The target is an ImmA/IrrE family metallo-endopeptidase from Lactobacillaceae.

Target sequence: MDLSLELKLKKRGIKVAYANLDNTDGFVTYVKQQSVIFIANGLPEERENEVVLHELAHLDLDHESICYGDYFTNDRVRTVMESNANAAVLKKTLKDYLATYNLTPAEVNPVKFLEHFGFSADLEYTLMQILGS

Starting minibinder: SEEELAERARREFDRLAEQVRMANLDTEEINRTLQEALRLFRAMRSLINSPKARVRLQIGFNEFLAEYLEAQDAAAAAEEEEEEEQ

Predicted complex (target, then binder):
């Protein structure tokens, strides 16, 4: 894991637990009032970093409004959470892109953007909402 | 009923939590017990669609995870003590 990610997790009081996970690369839950990110053993470092960032997005979006029990046990709530976590990554990528090329949101073609950065085309509506804000 | 399935799973998570507590710092048994709990959680989640039953299932799994993390922390602390004595 990147040292900067480790320091970020430590500052936020988020515990990391490595374990042999079956059929998943990671998940996040709330144990004894502490957020814990479980990470599968044996992931390449790049994949481990992606998992951590994804689980952080879940935690950032849900820590104020959702009981941790609903996070894993309600498919509608989980589907919304996955969508919101993807939106957070999308917003960050877009922000960096606009700054790098000195662009306005109106200058972005949403289909081309998603394709260029390897996002799912299913995120087109989400990106359009972000661009119109 | 899905509520009965969730209650049976809860009892199994309690058994697995006991197994972790009785592992006496045996890291291999602690890890094996986690694998059993993960398989149980996934199997029951595939069978349970009711939101209330799924919350009950999740609570049982998270209570097990609390015991797992406590046992893992105890094993790590014991390792540090051994290193200091050497």
């Amino acid at each position: 894991m990147d040292l900067s990610l480790e320091l970020k997790l430590k500052k936020r009081g988020i515990k990391v637990a490595y374990a042999n996970l079956d059929n998943t690369d990671g998940f996040v839950t709330y144990v004894k009032q502490q957020s814990v990110i479980f990470i599968a053993n044996g992931l390449p470092e790049e994949r481990e970093n992606e998992v951590v960032l994804h689980e952080l997005a879940h935690l950032d979006l849900d820590h104020e409004s959702i009981c941790y029990g609903d996070y894993f046990t309600n498919d509608r709530v989980r589907t919304v959470m996955e969508s919101n976590a993807n939106a957070a990554v999308l917003k960050k990528t877009l922000k960096d892109y606009l700054a790098t090329y000195n662009l306005t949101p109106a200058e972005v073609n949403p289909v081309k953007f998603l394709e260029h950065f390897g996002f799912s085309a299913d995120l087109e509506y989400t990106l359009m909402q972000i661009l119109g804000s | 009923s899905e509520e009965e399935l969730a209650e049976r799973a809860r009892r199994e998570f309690d058994r697995l939590a006991e197994q972790v507590r009785m592992a006496n710092l045996d890291t291999e048994e602690i890890n094996r017990t986690l694998q059993e709990a993960l398989r149980l959680f996934r199997a029951m989640r595939s069978l349970i669609n009711s939101p209330k039953a799924r919350v009950r299932l999740q609570i049982g799994f998270n209570e097990f995870l609390a015991e797992y993390l406590e046992a893992q922390d105890a094993a790590a602390a014991a390792e540090e003590e051994e290193e200091e004595e050497q």

All structures and binding effects described here are computed predictions, and none has been measured.

Q: What happens on changing the binder's asparagine 62 to valine and glutamine 72 to leucine? Both sit in helix 3, with unknown contacts because the starting design has no reliable pose.

A: The candidate ranks about level, and the start remains the baseline. The added hydrophobic surface does not settle the binder onto the target.

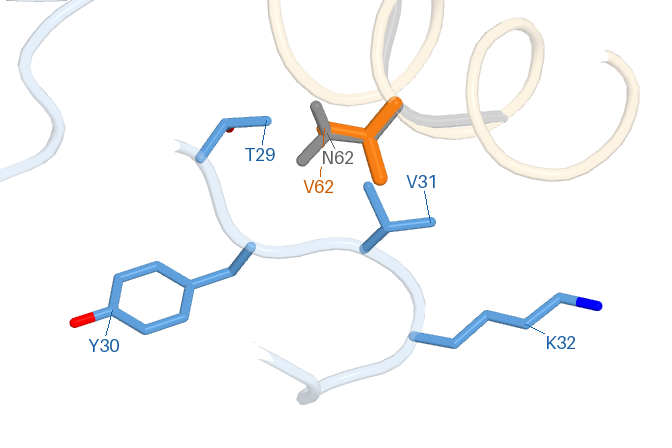
Asparagine 62 to valine near target Thr29, Tyr30 and Val31, with the old side chain gray, the new one orange and the target blue. These views use one predicted model apiece and draw its polar contacts as dashes; the text goes by what most predictions agree on, which may be fewer bonds.

Q: What about arginine 39 to asparagine in helix 2, where contacts are likewise unknown?

A: The ranking hardly moves, so the baseline stays. Removing this positive charge leaves the pose just as uncertain.

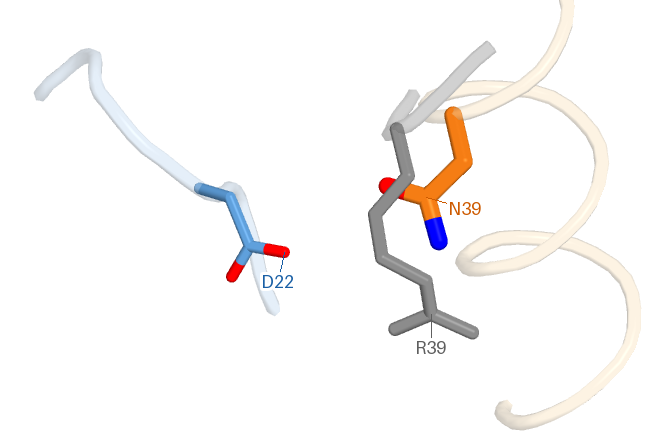
Arginine 39 to asparagine, with target Asp22.

Q: How do arginine 45 to tryptophan (helix 2) and phenylalanine 61 to tryptophan (helix 3) fare, neither having a known partner?

A: The candidate ties and is not kept. It does adopt a pose: Trp45 lies against target Tyr68, Gly69, Asp70 and Thr73, hydrogen bonding to the last three, and Trp61 meets target Phe27. Why this brings no gain is unclear.

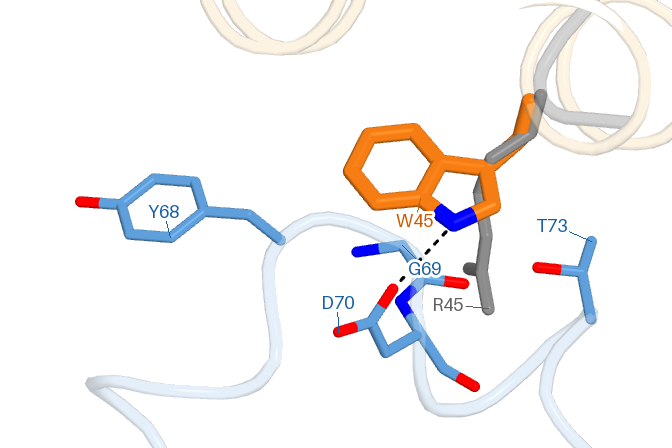
Arginine 45 to tryptophan, with target Tyr68, Gly69, Asp70 and Thr73.

Q: Suppose we change leucine 38 to glutamine (helix 2) and leucine 65 to lysine (helix 3), again without known contacts?

A: This ranks worse and is dropped. There is still no dependable pose, though losing two hydrophobic side chains may remove useful packing surface.

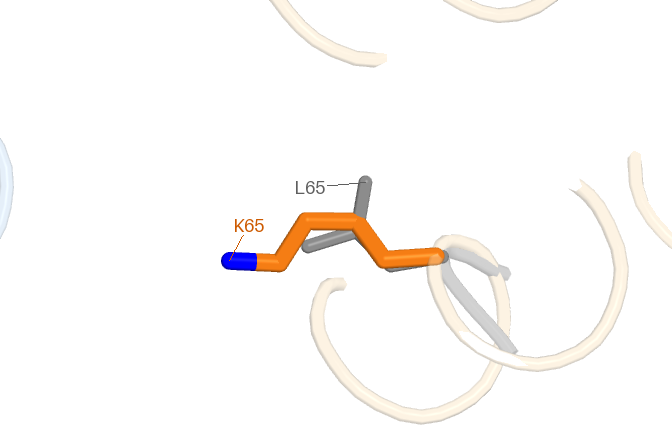
Leucine 65 to lysine, with no target residue near enough to draw.

Q: What does asparagine 31 to glutamine do, at a helix 2 position with no established contact?

A: It comes out ahead in the prediction and becomes the baseline. The binder now has a pose, with Gln31 hydrogen bonding to the backbone of target Asn20. The extra methylene probably lets the amide reach that loop.

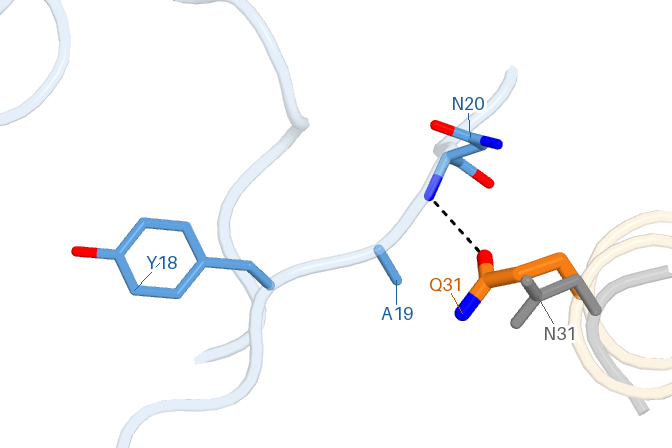
Asparagine 31 to glutamine, with target Tyr18, Ala19 and Asn20.

Q: What follows from leucine 34 to methionine (helix 2) with valine 55 to arginine (helix 3)? Leu34 grazes target Ala19, Asn20 and Leu21, while Val55 brushes target Gly69 and Thr73.

A: The pair ranks far better and is carried forward. Met34 settles against target Ala19 and Phe38, Arg55 only skims target Tyr68, and binder Gln35 and Phe41 gain contacts. Flexible methionine may fit the hydrophobic strand surface more closely, but neither substitution is tested alone.

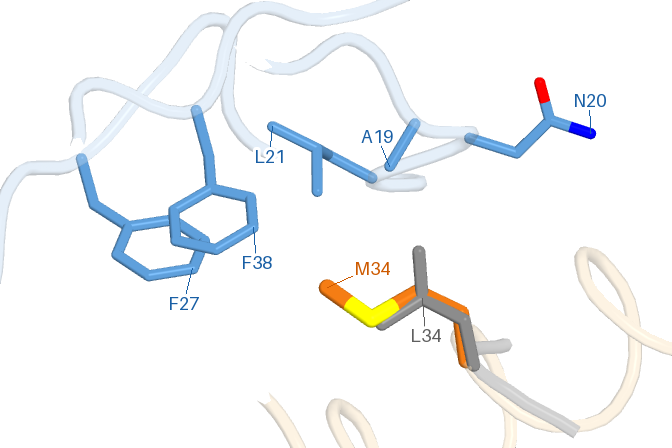
Leucine 34 to methionine, with target Ala19, Leu21, Phe27 and Phe38.

Q: And glutamine 31 to phenylalanine with methionine 34 to valine? Gln31 bonds to the backbone of target Asn20, and Met34 rests on target Ala19 and Phe38.

A: The candidate falls far behind in the prediction and is discarded. Phe31 cannot make the hydrogen bond, and the shorter Val34 reaches Ala19 but not Phe38. Either loss could be responsible.

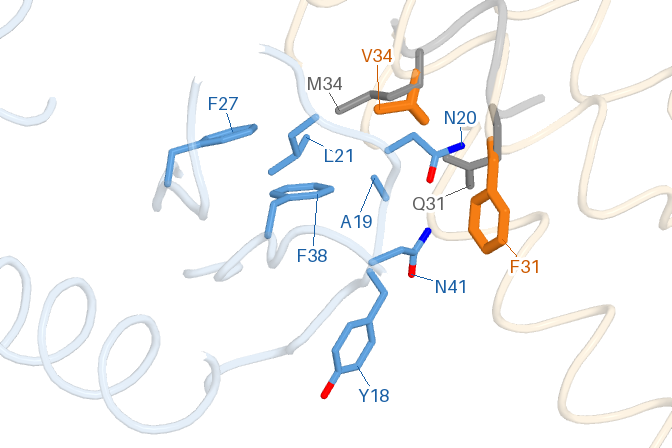
Glutamine 31 to phenylalanine and methionine 34 to valine, with target Ala19, Asn20 and Phe38.

Q: How about arginine 45 to asparagine with leucine 69 to alanine? Arg45 packs against target Phe72 and bonds to its backbone. Leu69, in helix 3, nestles among target Lys15, Val31, Val36 and Phe38.

A: It ranks far worse, and the baseline holds. Asn45 has no lasting contact, and Ala69 only grazes target Ala17 and Val36. Shortening both side chains probably loosens two separate anchors.

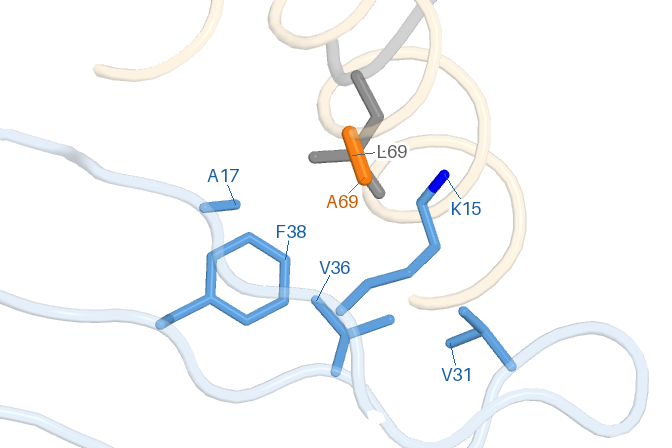
Leucine 69 to alanine, with target Lys15, Val31, Val36 and Phe38.

Q: Glutamine 58, in helix 3, leans on target Phe72. What does glutamine 58 to phenylalanine bring?

A: It comes out far ahead in the prediction, giving a new baseline. Phe58 covers target Gly69, Phe72 and Thr73, and binder Gln31 and Met34 add packing too. A broad ring likely suits the room beside glycine and the neighboring aromatic side chain.

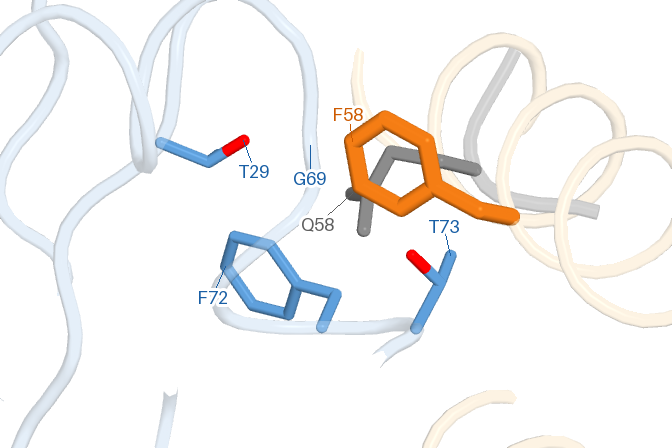
Glutamine 58 to phenylalanine, with target Gly69, Phe72 and Thr73.

Q: What of glutamine 31 to leucine with phenylalanine 61 to proline? Gln31 touches target Ala19 and bonds to the Asn20 backbone, while Phe61 meets target Phe27.

A: This candidate ranks far worse and is set aside. The pose becomes unreliable. Leucine lacks the bonding amide, and proline both removes an aromatic contact and probably disrupts helix 3, so the blame cannot be divided.

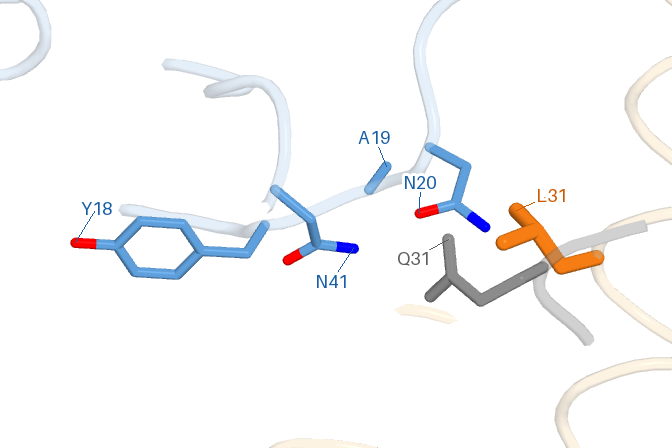
Glutamine 31 to leucine, with target Tyr18, Ala19 and Asn20.

Q: What results from arginine 54 to glutamine with leucine 65 to asparagine, both in helix 3? Arg54 bonds to the backbone of target Thr73 and forms a salt bridge with target Asp75. Leu65 lies against target Phe27, Val31 and Phe38.

A: The prediction puts it far behind, so the baseline is unchanged. No trustworthy pose remains, plausibly because a charge pair disappears while a polar amide faces a hydrophobic patch.

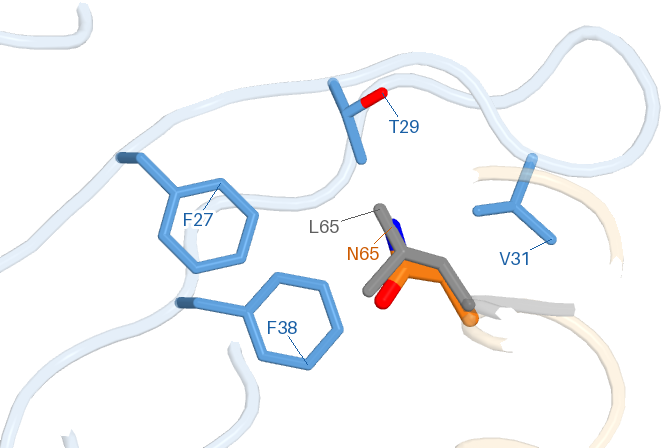
Leucine 65 to asparagine, with target Phe27, Val31 and Phe38.

Q: And arginine 54 to asparagine with phenylalanine 58 to valine? Arg54 holds target Thr73 and Asp75, and Phe58 spans target Gly69, Phe72 and Thr73.

A: These rank far worse and are not kept. Asn54 still touches Thr73 and bonds to the Gly69 backbone, but makes no salt bridge. Val58 has no stable partner. Both seem too short to replace the old contacts.

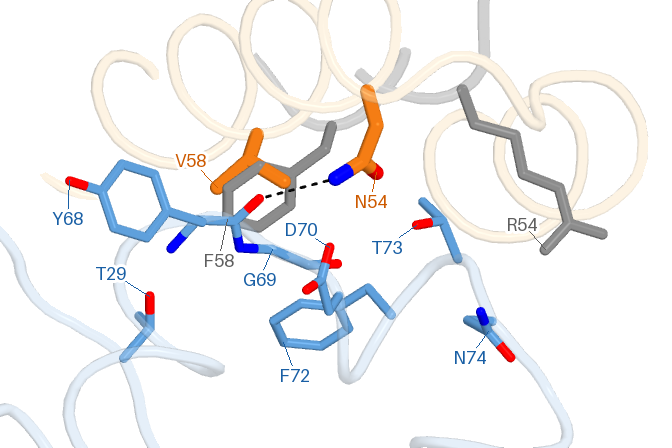
Arginine 54 to asparagine and phenylalanine 58 to valine, with target Gly69, Phe72 and Thr73.

Q: How do leucine 25 to asparagine and alanine 66 to glycine fare? Leu25 sits in a loop without consistent target contact, and Ala66, in helix 3, touches target Lys32.

A: They come out behind in the prediction and are dropped. Asn25 is also out of contact, and Gly66 merely brushes target Val31 and Lys32. Glycine may cost packing and helix stability, though the loop substitution could contribute.

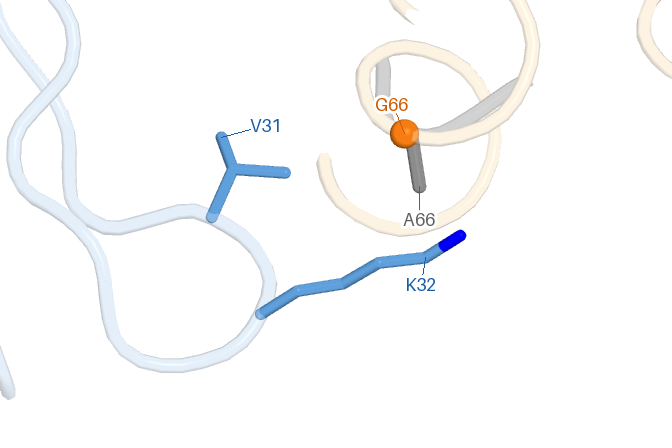
Alanine 66 to glycine, with target Val31 and Lys32.

Q: What about alanine 53 to leucine with tyrosine 68 to tryptophan, both in helix 3? Ala53 has no regular partner. Binder Tyr68 rests on target Ala19 and Phe38 and bonds to the backbone of target Tyr18.

A: The candidate ranks better and takes over as baseline. Leu53 makes no lasting contact. Trp68 keeps the packing but loses the hydrogen bond, and binder Gln31 now bonds to the Tyr18 backbone. The larger ring may cover this patch more fully, but an indirect effect of Leu53 is possible.

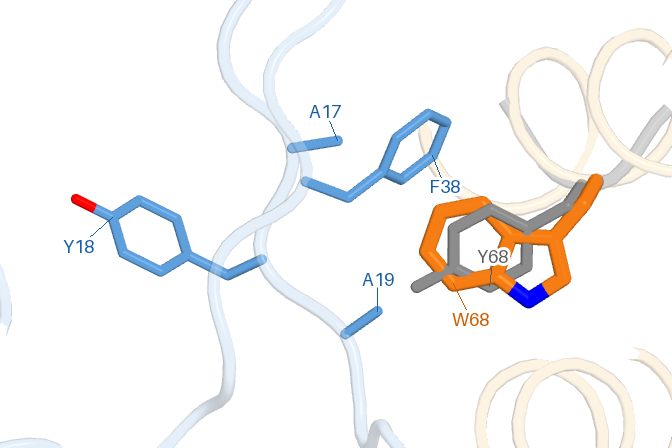
Tyrosine 68 to tryptophan, with target Tyr18, Ala19 and Phe38.

Q: Asparagine 62 bonds to the backbone of target Tyr30. What does asparagine 62 to leucine do?

A: It ranks worse, leaving the baseline in place. Leu62 touches target Thr29 instead, and binder Leu65 loses target Phe27. The strand's backbone apparently prefers a polar partner. Valine at 62 made no evident difference earlier, but that candidate had no settled interface to lose.

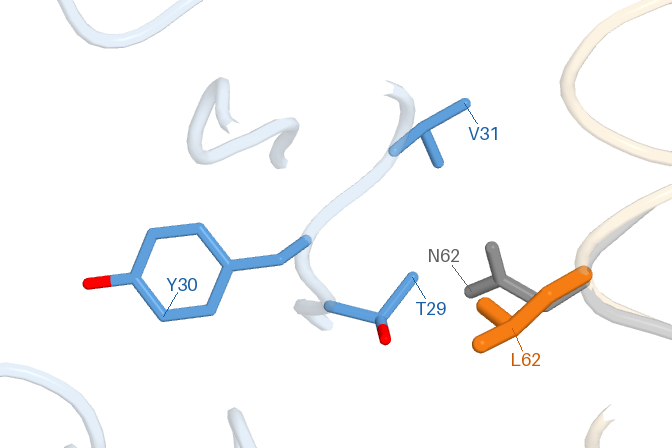
Asparagine 62 to leucine, with target Thr29, Tyr30 and Val31.

Q: What happens with arginine 45 to histidine? Arg45 bonds to the backbone of target Phe72 and sits near the like-charged target Arg78.

A: The candidate lands far behind in the prediction and is not adopted. His45 keeps the bond, packs against Phe72 and avoids the like-charge pairing, so its own contacts do not explain the result. Binder Arg54, Phe58 and Leu65 each lose a contact, suggesting a shift in how the binder sits.

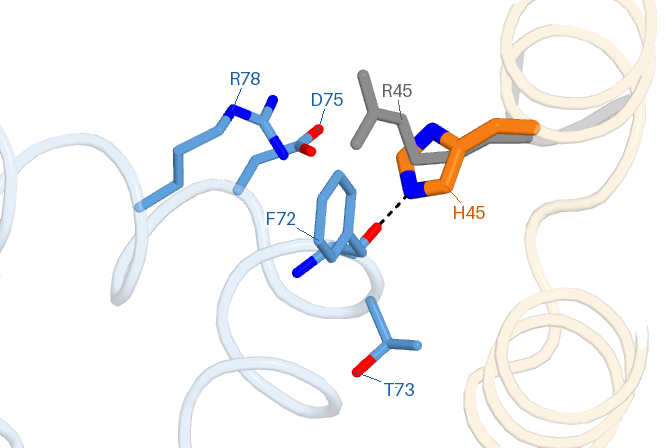
Arginine 45 to histidine, with target Phe72, Thr73, Asp75 and Arg78.

The best design carries Gln31, Met34, Leu53, Arg55, Phe58 and Trp68. It has a confident predicted interface and ranks far better than the start.

Final sequence: SEEELAERARREFDRLAEQVRMANLDTEEIQRTMQEALRLFRAMRSLINSPKLRRRLFIGFNEFLAEWLEAQDAAAAAEEEEEEEQ

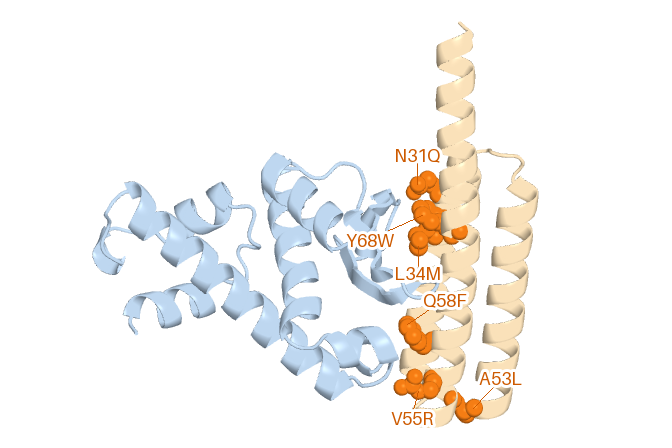
The final complex, with the target pale blue, the binder pale orange and side chains that differ from the start as orange spheres.

The predictions favor substantial hydrophobic side chains over the target's Ala19, Phe27, Val31, Val36 and Phe38, supplied by binder Met34, Leu38, Phe61, Leu65, Trp68 and Leu69. They also favor an aromatic ring at binder 58 against target Gly69, Phe72 and Thr73. Target backbone calls for polar partners: Gln31 for Tyr18 and Asn20, Asn62 for Tyr30, and Arg45 for Phe72.

Modelled salt bridges complete the interface, though none is tested alone. Binder Arg39 and Arg42 meet target Asp22, Arg54 meets Asp75, Arg55 meets Asp70, Glu70 meets Lys32, and Asp73 meets Lys15.

Judging partly from paired substitutions, the predictions argue against small or polar residues at the binder's hydrophobic positions, nonpolar ones at 31 and 62, shorter replacements for Arg45 and Arg54, and proline or glycine within helix 3.